A glutamate on one helix of adenine phosphoribosyltransferase, the target enzyme, anchored the site described here. In the model it offered the starting binder, a nanobody, both a charge to pair with and a side chain to lean against. Experiments played no part: all structures and binding effects were computational predictions.

Target sequence: MNLKDYIATIENYPKEGITFRDISPLMADGNAYSYAVREIVQYATDKKIDMIVGPEARGFIVGCPVAFELGIGFAPVRKPGKLPREVISADYEKEYGVDTLTMHADAIKPGQRVLIVDDLLATGGTVKATIEMIEKLGGVVAGCAFLVELDELNGREKIGDYDYKVLMHY

Starting nanobody: QVQLQESGGGLVQAGGSLRLSCAGSGRIPSSYRMAWFRQAPGKEREFVSSIRWSDGSTVYRDSVKGRFTIARDNAANAVYLQMNSLKPEDTAVYYCAAINTKTADLYWGQGTQVTVSS

This is the structural model for those sequences.
């Protein structure tokens, strides 16, 4: 299956000079969506994953089906103020400033093997912050999986020595 | 496989300092992350700090940040934990751990006791 056939490309969205890669047609097609999820599940099978972690919002859309198929739990990463109860946080850089991500302080037990799942690897700020939070909880990142990587943004540098899988490159 | 030996534990008064050492039996590969965990009596083992072998980047548990410093010495094949401003709450067995970042395999040392008296 060629998953790029299910990606809509919208020029100058949301603003001038941006090429937006829209995964909505992939999600709406049951064969393409199932295929993408199965590719990530296959990647995860030999890694003895205890928990899937995915950032809002599209990391939930990709990560939750993976967790379901593996029969394991899912822990969300969200912007500040979106998770009740005690959280931990990590900062990441963006074009003009620093943003913060959070996850529950009890989401990961020490020694648990974690797969990070998201739809997009761009600059890598989100995945770097997510790795940091998992490690602060004593978890071990066993891999990272993405639908799409924007190669020219070099987000893989933020992953460093950790293993990762990408289904589509642009 | 990496075998780990901790040393440097002991009894110290509150406000004091200790330096823990962890020696690897063989060369630590660049893809490894080295870490310290601790376990107090009756409690679950908890993360303290880690260092990426390749670039020296560090992560700290919030409760020890500013008081503890993890460091590596590539030539000596060793990892250190400098513990300053020690509190009775820091009393625990401290474990060195090696994490293969490519496989997520986790290897433990035997532990060294740290006791902080009031």
């Amino acid at each position: 299956m060629n998953l790029k056939d299910y990606i809509a490309t919208i020029e100058n969205y949301p603003k001038e000079g941006i090429t937006f890669r829209d995964i909505s047609p992939l999600m709406a097609d049951g064969n393409a969506y199932s295929y993408a999820v199965r590719e990530i599940v296959q990647y995860a099978t030999d890694k003895k994953i205890d928990m899937i972690v995915g950032p809002e919002a599209r990391g939930f859309i990709v990560g939750c089906p993976v967790a379901f198929e593996l029969g394991i739990g899912f822990a969300p990463v969200r912007k500040p103020g979106k998770l009740p109860r005690e959280v931990i946080s990590a900062d990441y850089e963006k074009e003009y400033g620093v943003d913060t991500l959070t996850m529950h302080a009890d989401a990961i037990k020490p020694g648990q093997r974690v797969l990070i799942v998201d739809d997009l690897l761009a600059t890598g700020g989100t995945v770097k912050a997510t790795i940091e939070m998992i490690e602060k909880l004593g978890g071990v990142v066993a891999g990272c999986a993405f639908l799409v990587e924007l190669d020219e943004l070099n987000g893989r540098e933020k992953i460093g020595d950790y293993d990762y899988k990408v289904l589509m490159h642009y | 496989q990496v075998q780990l030996q901790e040393s440097g534990g002991g009894l110290v008064q509150a406000g004091g300092s200790l330096r823990l050492s962890c020696a690897g039996s063989g060369r630590i590969p660049s893809s490894y992350r080295m870490a310290w965990f601790r376990q107090a009596p009756g409690k679950e083992r908890e993360f303290v700090s880690s260092i990426r072998w390749s670039d020296g980047s560090t992560v700290y548990r919030d409760s020890v940040k500013g008081r503890f410093t993890i460091a590596r010495d590539n030539a000596a094949n060793a990892v250190y934990l400098q513990m300053n401003s020690l509190k009775p709450e820091d009393t625990a067995v401290y474990y060195c751990a090696a994490i293969n970042t490519k496989t997520a395999d986790l290897y433990w040392g035997q532990g060294t006791q740290v006791t902080v008296s009031s």

Residues are numbered sequentially along each chain, without an antibody numbering scheme. The glutamate, Glu135, formed a salt bridge with the nanobody's Arg33, and its neighbor Lys136 paired with the nanobody's Asp62. Framework residues Phe37 and Phe47 rested against the target around Gly138, while the third binding loop, CDR3, reached the target's Arg113, Ala142, Asp161 and Tyr162. Each mutant was compared with the parent, meaning the best design up to that point.

## Position 102 in CDR3

In silico, asparagine in place of Lys102 lowered affinity for the target. The lysine had only brushed the target's Asp161 and Asp163, whereas the asparagine made a hydrogen bond to the backbone of Asp161. A positive charge can attract nearby carboxylates without close contact, and that attraction may have been worth more than the new bond. Lys102 stayed.

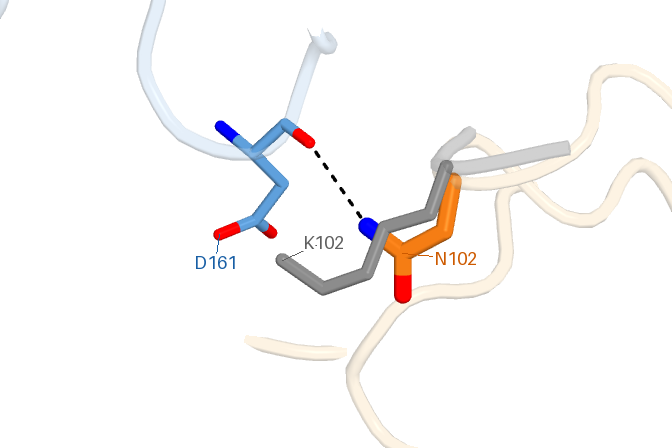
Asparagine in place of Lys102 near the target's Asp161, with the old side chain gray, the new one orange and target residues blue. These views use one predicted model apiece and draw its polar contacts as dashes; the text goes by what most predictions agree on, which may be fewer bonds.

## Position 33 in CDR1

Lysine in place of Arg33 left predicted affinity about as it was. Like the arginine, it lay against the target's Glu135 and formed a salt bridge with it. It also made a hydrogen bond to the target's Tyr162, and the binder's Ala104 gained contact with the target's Val140, but these additions brought no clear advantage. Either long, positive side chain seemed to serve, and the parent was kept.

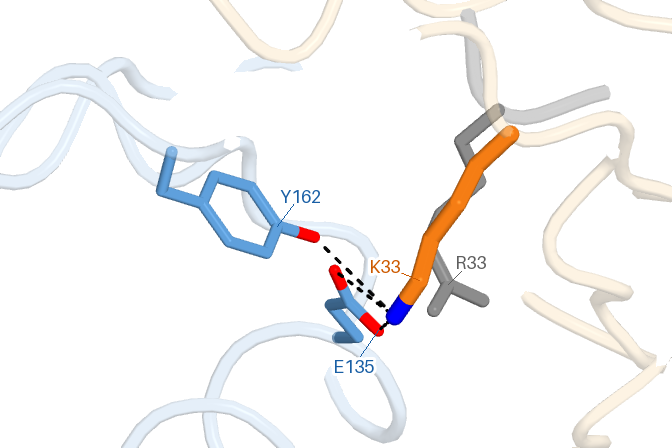
Lysine in place of Arg33, with the target's Glu135 and Tyr162.

## Position 101 in CDR3

Tryptophan in place of Thr101 was flagged as a large predicted loss of affinity. The threonine had nestled against the target's Asp161 and Tyr162, making a hydrogen bond to the backbone of Asp161. The mutant could not be placed reliably on the target, so its contacts were unknown. A double ring was probably too bulky for the space a threonine had filled, and the edit was dropped.

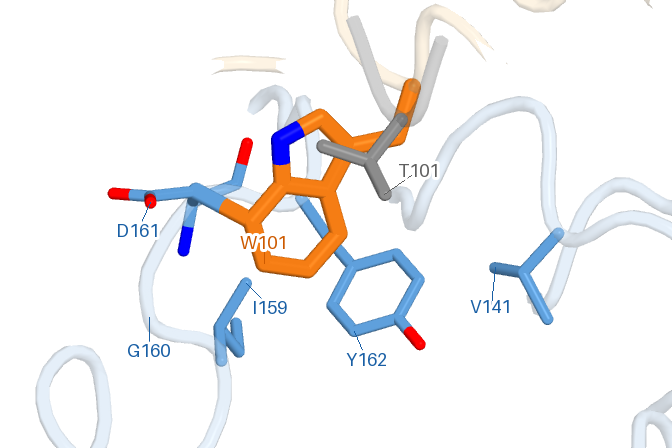
Tryptophan in place of Thr101, with target residues including Val141, Asp161 and Tyr162.

## Positions 31, 33 and 52

Asparagine in place of Ser31, lysine in place of Arg33 and glutamine in place of Arg52 together raised computed affinity. In CDR1, Asn31 settled against the target's Asp161, which the serine had only grazed, and Lys33 again kept the salt bridge to Glu135 while adding a hydrogen bond to Tyr162. In CDR2, Arg52 had skimmed the target's Gly160, Asp161 and Tyr162, whereas the glutamine skimmed only Asp161. Elsewhere, the binder's Asp105 lost its salt bridge to the target's Arg113.

Lys33 alone had made little difference, so the gain presumably involved one or both of the other edits, but their shares could not be separated. All three passed into the new parent.

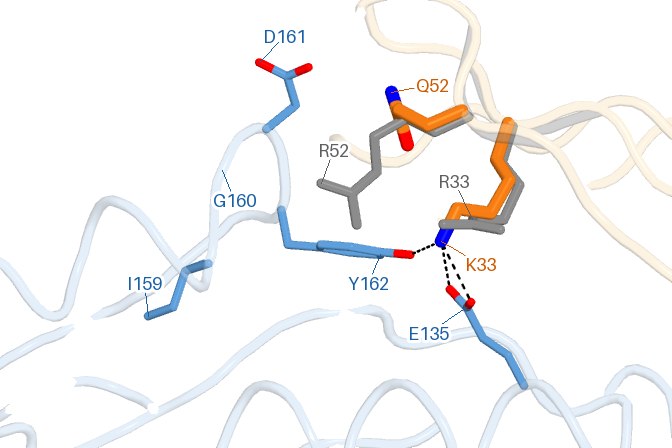
Lysine in place of Arg33 and glutamine in place of Arg52, with target residues including Glu135, Asp161 and Tyr162.

## Position 104 in CDR3

With histidine in place of Ala104, predicted affinity fell sharply. The alanine had fitted against the target's Val140 and Ala142 and shared a backbone hydrogen bond with the target's Arg113. No dependable binding arrangement emerged for the mutant. Such a bond requires close approach, which a methyl group permits and an imidazole ring may have prevented. Ala104 was retained.

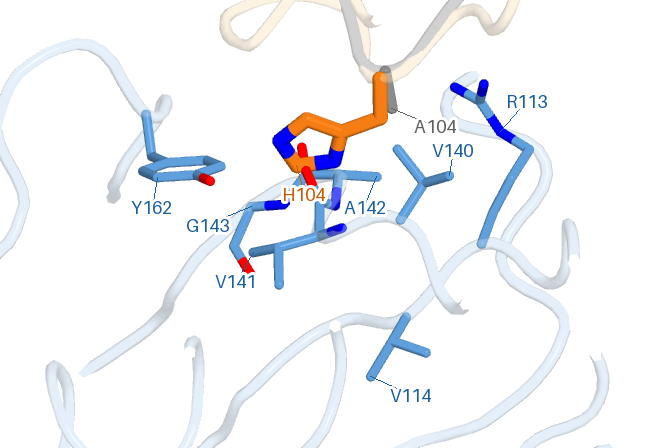
Histidine in place of Ala104, laid onto the parent's pose near the target's Arg113, Val140 and Ala142.

## Asparagine at position 101

Asparagine in place of Thr101 was predicted to improve affinity. Both residues lay against the target's Asp161 and Tyr162, and the new interaction appeared elsewhere, as a hydrogen bond from the binder's Gln52 to Tyr162. The modest, neutral amide may have suited this polar surface while letting the neighboring loop settle into a better position. This mutant became the parent.

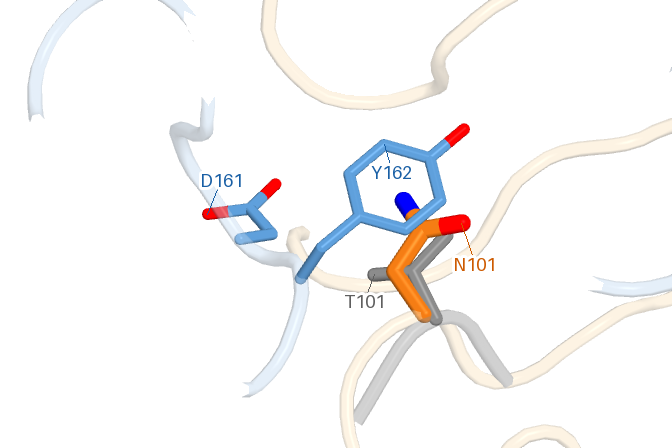
Asparagine in place of Thr101, with the target's Asp161 and Tyr162.

## Glycine at position 101

In silico, glycine in place of Asn101 weakened binding greatly. Where the asparagine had pressed against the target's Asp161 and Tyr162, glycine made only glancing contact with them and with Asp163. The hydrogen bond from the binder's Gln52 to Tyr162 also vanished. Removing the side chain probably left a gap and loosened the loop. Taken with the tryptophan mutant, this suggested that size was constrained in both directions, and Asn101 stayed.

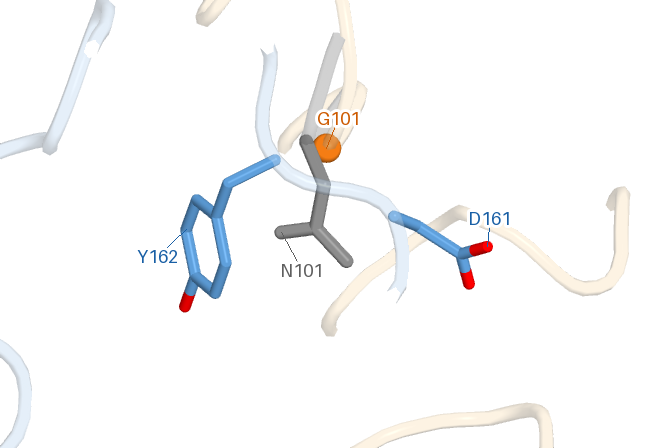
Glycine in place of Asn101, with the target's Asp161 and Tyr162.

## Position 54 in CDR2

Phenylalanine in place of Ser54 reduced modelled affinity. The serine had been at the fringe of the interface, just reaching the target's Asp161, and the phenylalanine found no consistent partner on the target. So small a change in contacts did not explain the loss, although an aromatic ring has little to offer an exposed carboxylate. The edit was not kept.

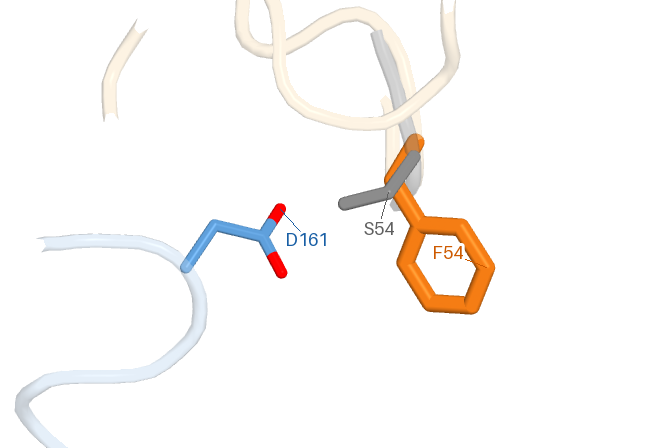
Phenylalanine in place of Ser54, with the target's Asp161.

## Positions 30, 103 and 104

Tryptophan in place of Ser30, aspartate in place of Thr103 and leucine in place of Ala104 together brought a steep drop in predicted affinity. Ser30 in CDR1 had lightly touched the target's Asp161. Thr103 and Ala104 had both made backbone hydrogen bonds with the target's Arg113, with the alanine also resting on Ala142.

The mutant's position on the target was too uncertain to read contacts from. Crowding at position 104 would agree with the histidine result, but either of the other edits could have contributed. None was carried forward.

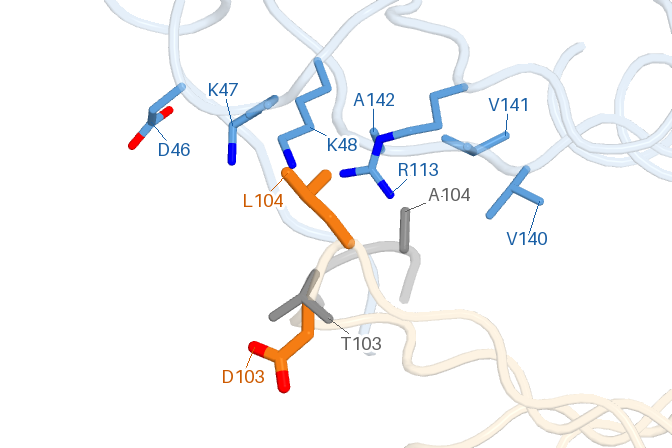
Leucine in place of Ala104 and aspartate in place of Thr103, laid onto the parent's pose among target residues including Arg113, Val140 and Ala142.

## Position 106 in CDR3

Asparagine in place of Leu106 was expected to weaken binding severely. The leucine had made only marginal contact with the target's Val140, yet without it the model found no trustworthy arrangement for the complex. That contact hardly accounted for so large an effect. The leucine may instead have supported the shape of CDR3 through hydrophobic packing within the nanobody. It remained in the parent.

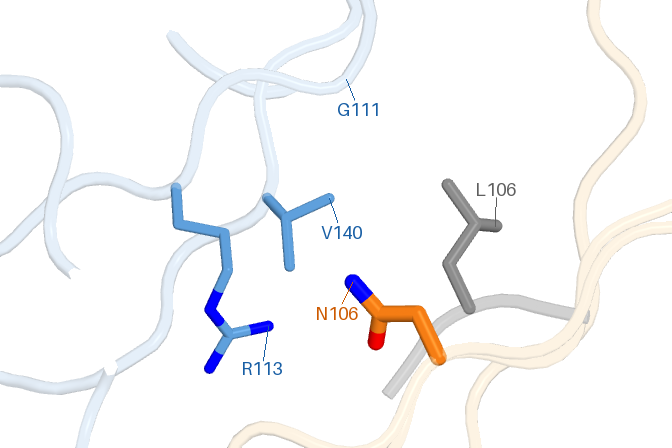
Asparagine in place of Leu106, with the target's Gly111, Arg113 and Val140.

## Position 59 in CDR2

In silico, leucine in place of Val59 raised affinity. The valine had rested against the target's Lys136 alone, whereas the leucine extended across Glu132, Glu135 and Lys136 on the same helix. Although these residues end in charges, their side chains begin with hydrocarbon segments that can make a nonpolar surface. Leucine, one carbon longer than valine, apparently covered more of it. This mutant became the parent.

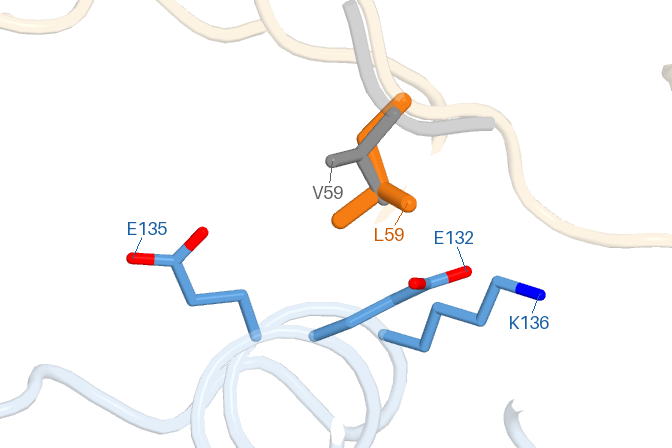
Leucine in place of Val59, with the target's Glu132, Glu135 and Lys136.

## Aspartate at position 101

Aspartate in place of Asn101 lowered predicted affinity. Nearly identical to asparagine in shape, it still lay against the target's Asp161 and Tyr162, but it brought a negative charge close to the target's Glu135 and Asp161. The hydrogen bond between the binder's Gln52 and Tyr162 was lost as well. With size essentially unchanged, repulsion was the likely cause, and Asn101 was retained.

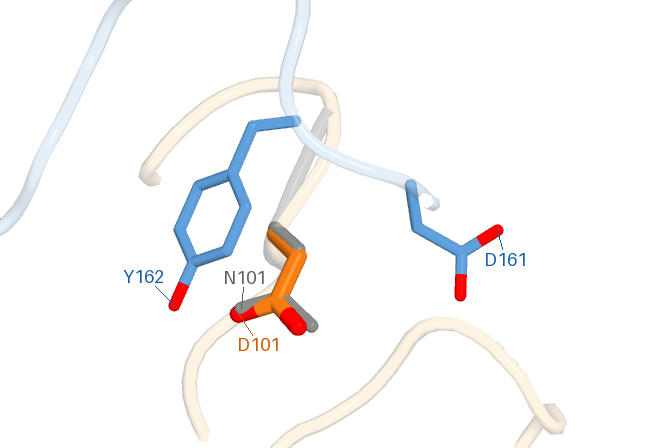
Aspartate in place of Asn101, with the target's Asp161 and Tyr162.

## Positions 59, 99 and 104

Valine in place of Leu59, glutamate in place of Ile99 and lysine in place of Ala104 were together flagged as a large predicted loss of affinity. In the parent, Leu59 had spanned the target's Glu132, Glu135 and Lys136, and Ile99 in CDR3 had grazed Val140. Ala104 had held its backbone bond to Arg113 while lying against Val140 and Ala142.

The mutant yielded no reliable complex. The edits undid an earlier gain, put a charge near a nonpolar target residue and again enlarged position 104, so no single one could be blamed. The parent stood.

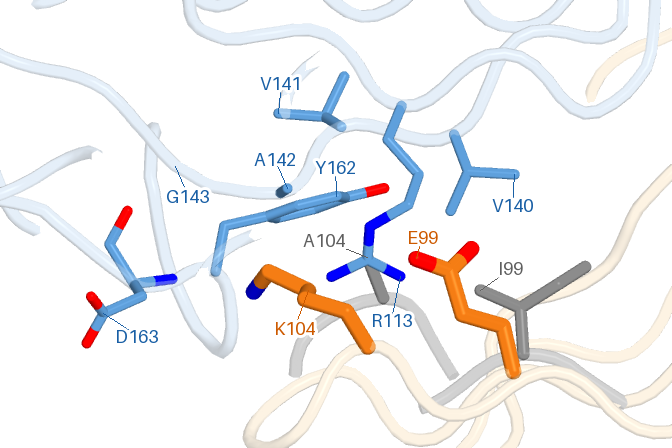
Lysine in place of Ala104 and glutamate in place of Ile99, laid onto the parent's pose near target residues including Arg113, Val140 and Ala142.

## Aspartate at position 59

With aspartate in place of Leu59, computed affinity fell a long way. The aspartate formed a salt bridge with the target's Lys136 but gave up the leucine's packing across Glu132, Glu135 and Lys136. An exposed ion pair, competing with water and lying near two glutamates, was probably poor compensation for that nonpolar contact. Leu59 stayed.

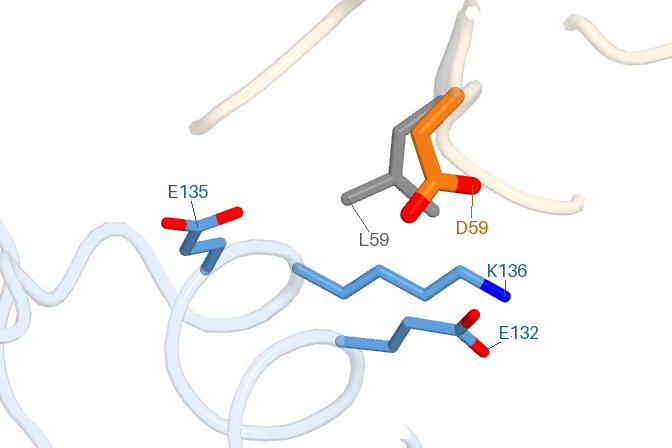
Aspartate in place of Leu59, with the target's Glu132, Glu135 and Lys136.

## Phenylalanine at position 59

Phenylalanine in place of Leu59 was predicted to reduce affinity markedly. The ring kept contact with the target's Glu132 and Lys136 but lost Glu135. That difference alone did not fully explain the size of the loss, and a rigid, flat ring may have fitted the helix less well than a branched chain. Hydrophobicity was evidently not enough, and the edit was dropped.

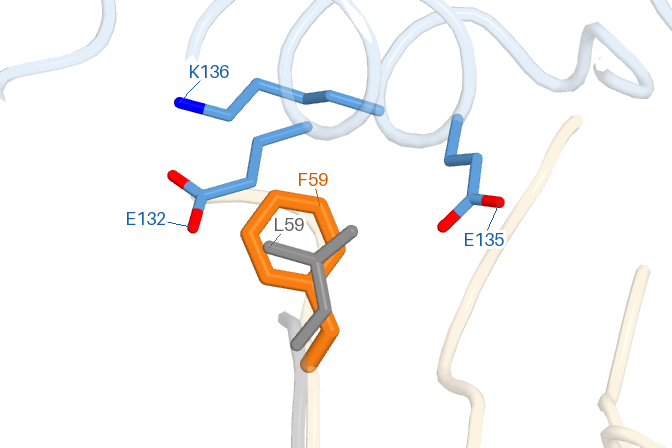
Phenylalanine in place of Leu59, with the target's Glu132, Glu135 and Lys136.

## The resulting design

The best design overall was the parent established by leucine in place of Val59. It differed from the starting nanobody at Asn31, Lys33, Gln52, Leu59 and Asn101. Its predicted affinity was far better than at the start, and its interface was modelled with confidence.

Final sequence: QVQLQESGGGLVQAGGSLRLSCAGSGRIPSNYKMAWFRQAPGKEREFVSSIQWSDGSTLYRDSVKGRFTIARDNAANAVYLQMNSLKPEDTAVYYCAAINNKTADLYWGQGTQVTVSS

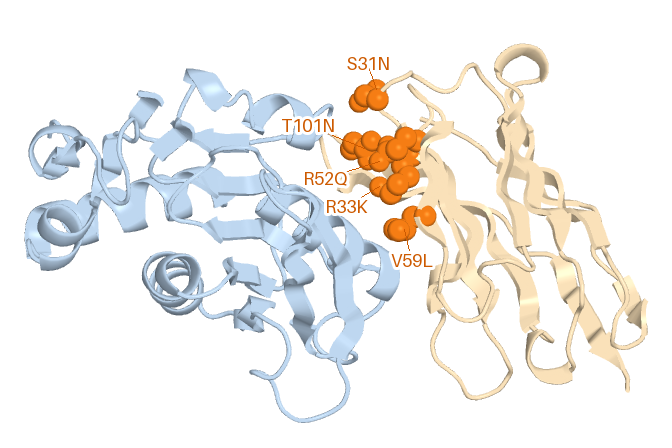
The whole final complex, with the target pale blue, the binder pale orange and the side chains that differ from the start as orange spheres.

Along the target's helix, the predictions favored a long positive side chain at binder position 33 to pair with Glu135, and leucine at 59 to span Glu132, Glu135 and Lys136. Valine there did less well, and aspartate and phenylalanine did much worse than leucine. The binder's Phe37, Phe47 and Asp62 supplied further contacts but were never varied.

Around the target's Asp161 and Tyr162, the predictions favored neutral amides: asparagine at binder position 101, accompanied by Asn31 and Gln52, whose separate contributions remained untested. Position 101 fared badly with great bulk, no side chain or a negative charge, and an aromatic ring at 54 was also unfavorable. Lysine was preferred to asparagine at 102, where it paired with the target's Asp163 in the final model.

Near the target's Arg113, Val140 and Ala142, the predictions favored leaving CDR3 intact, with the backbone hydrogen bonds of Thr103 and Ala104 preserved, a small side chain at 104 and leucine rather than a polar amide at 106. Every mutant that enlarged position 104, alone or with other edits, lost its reliable modelled fit to the target.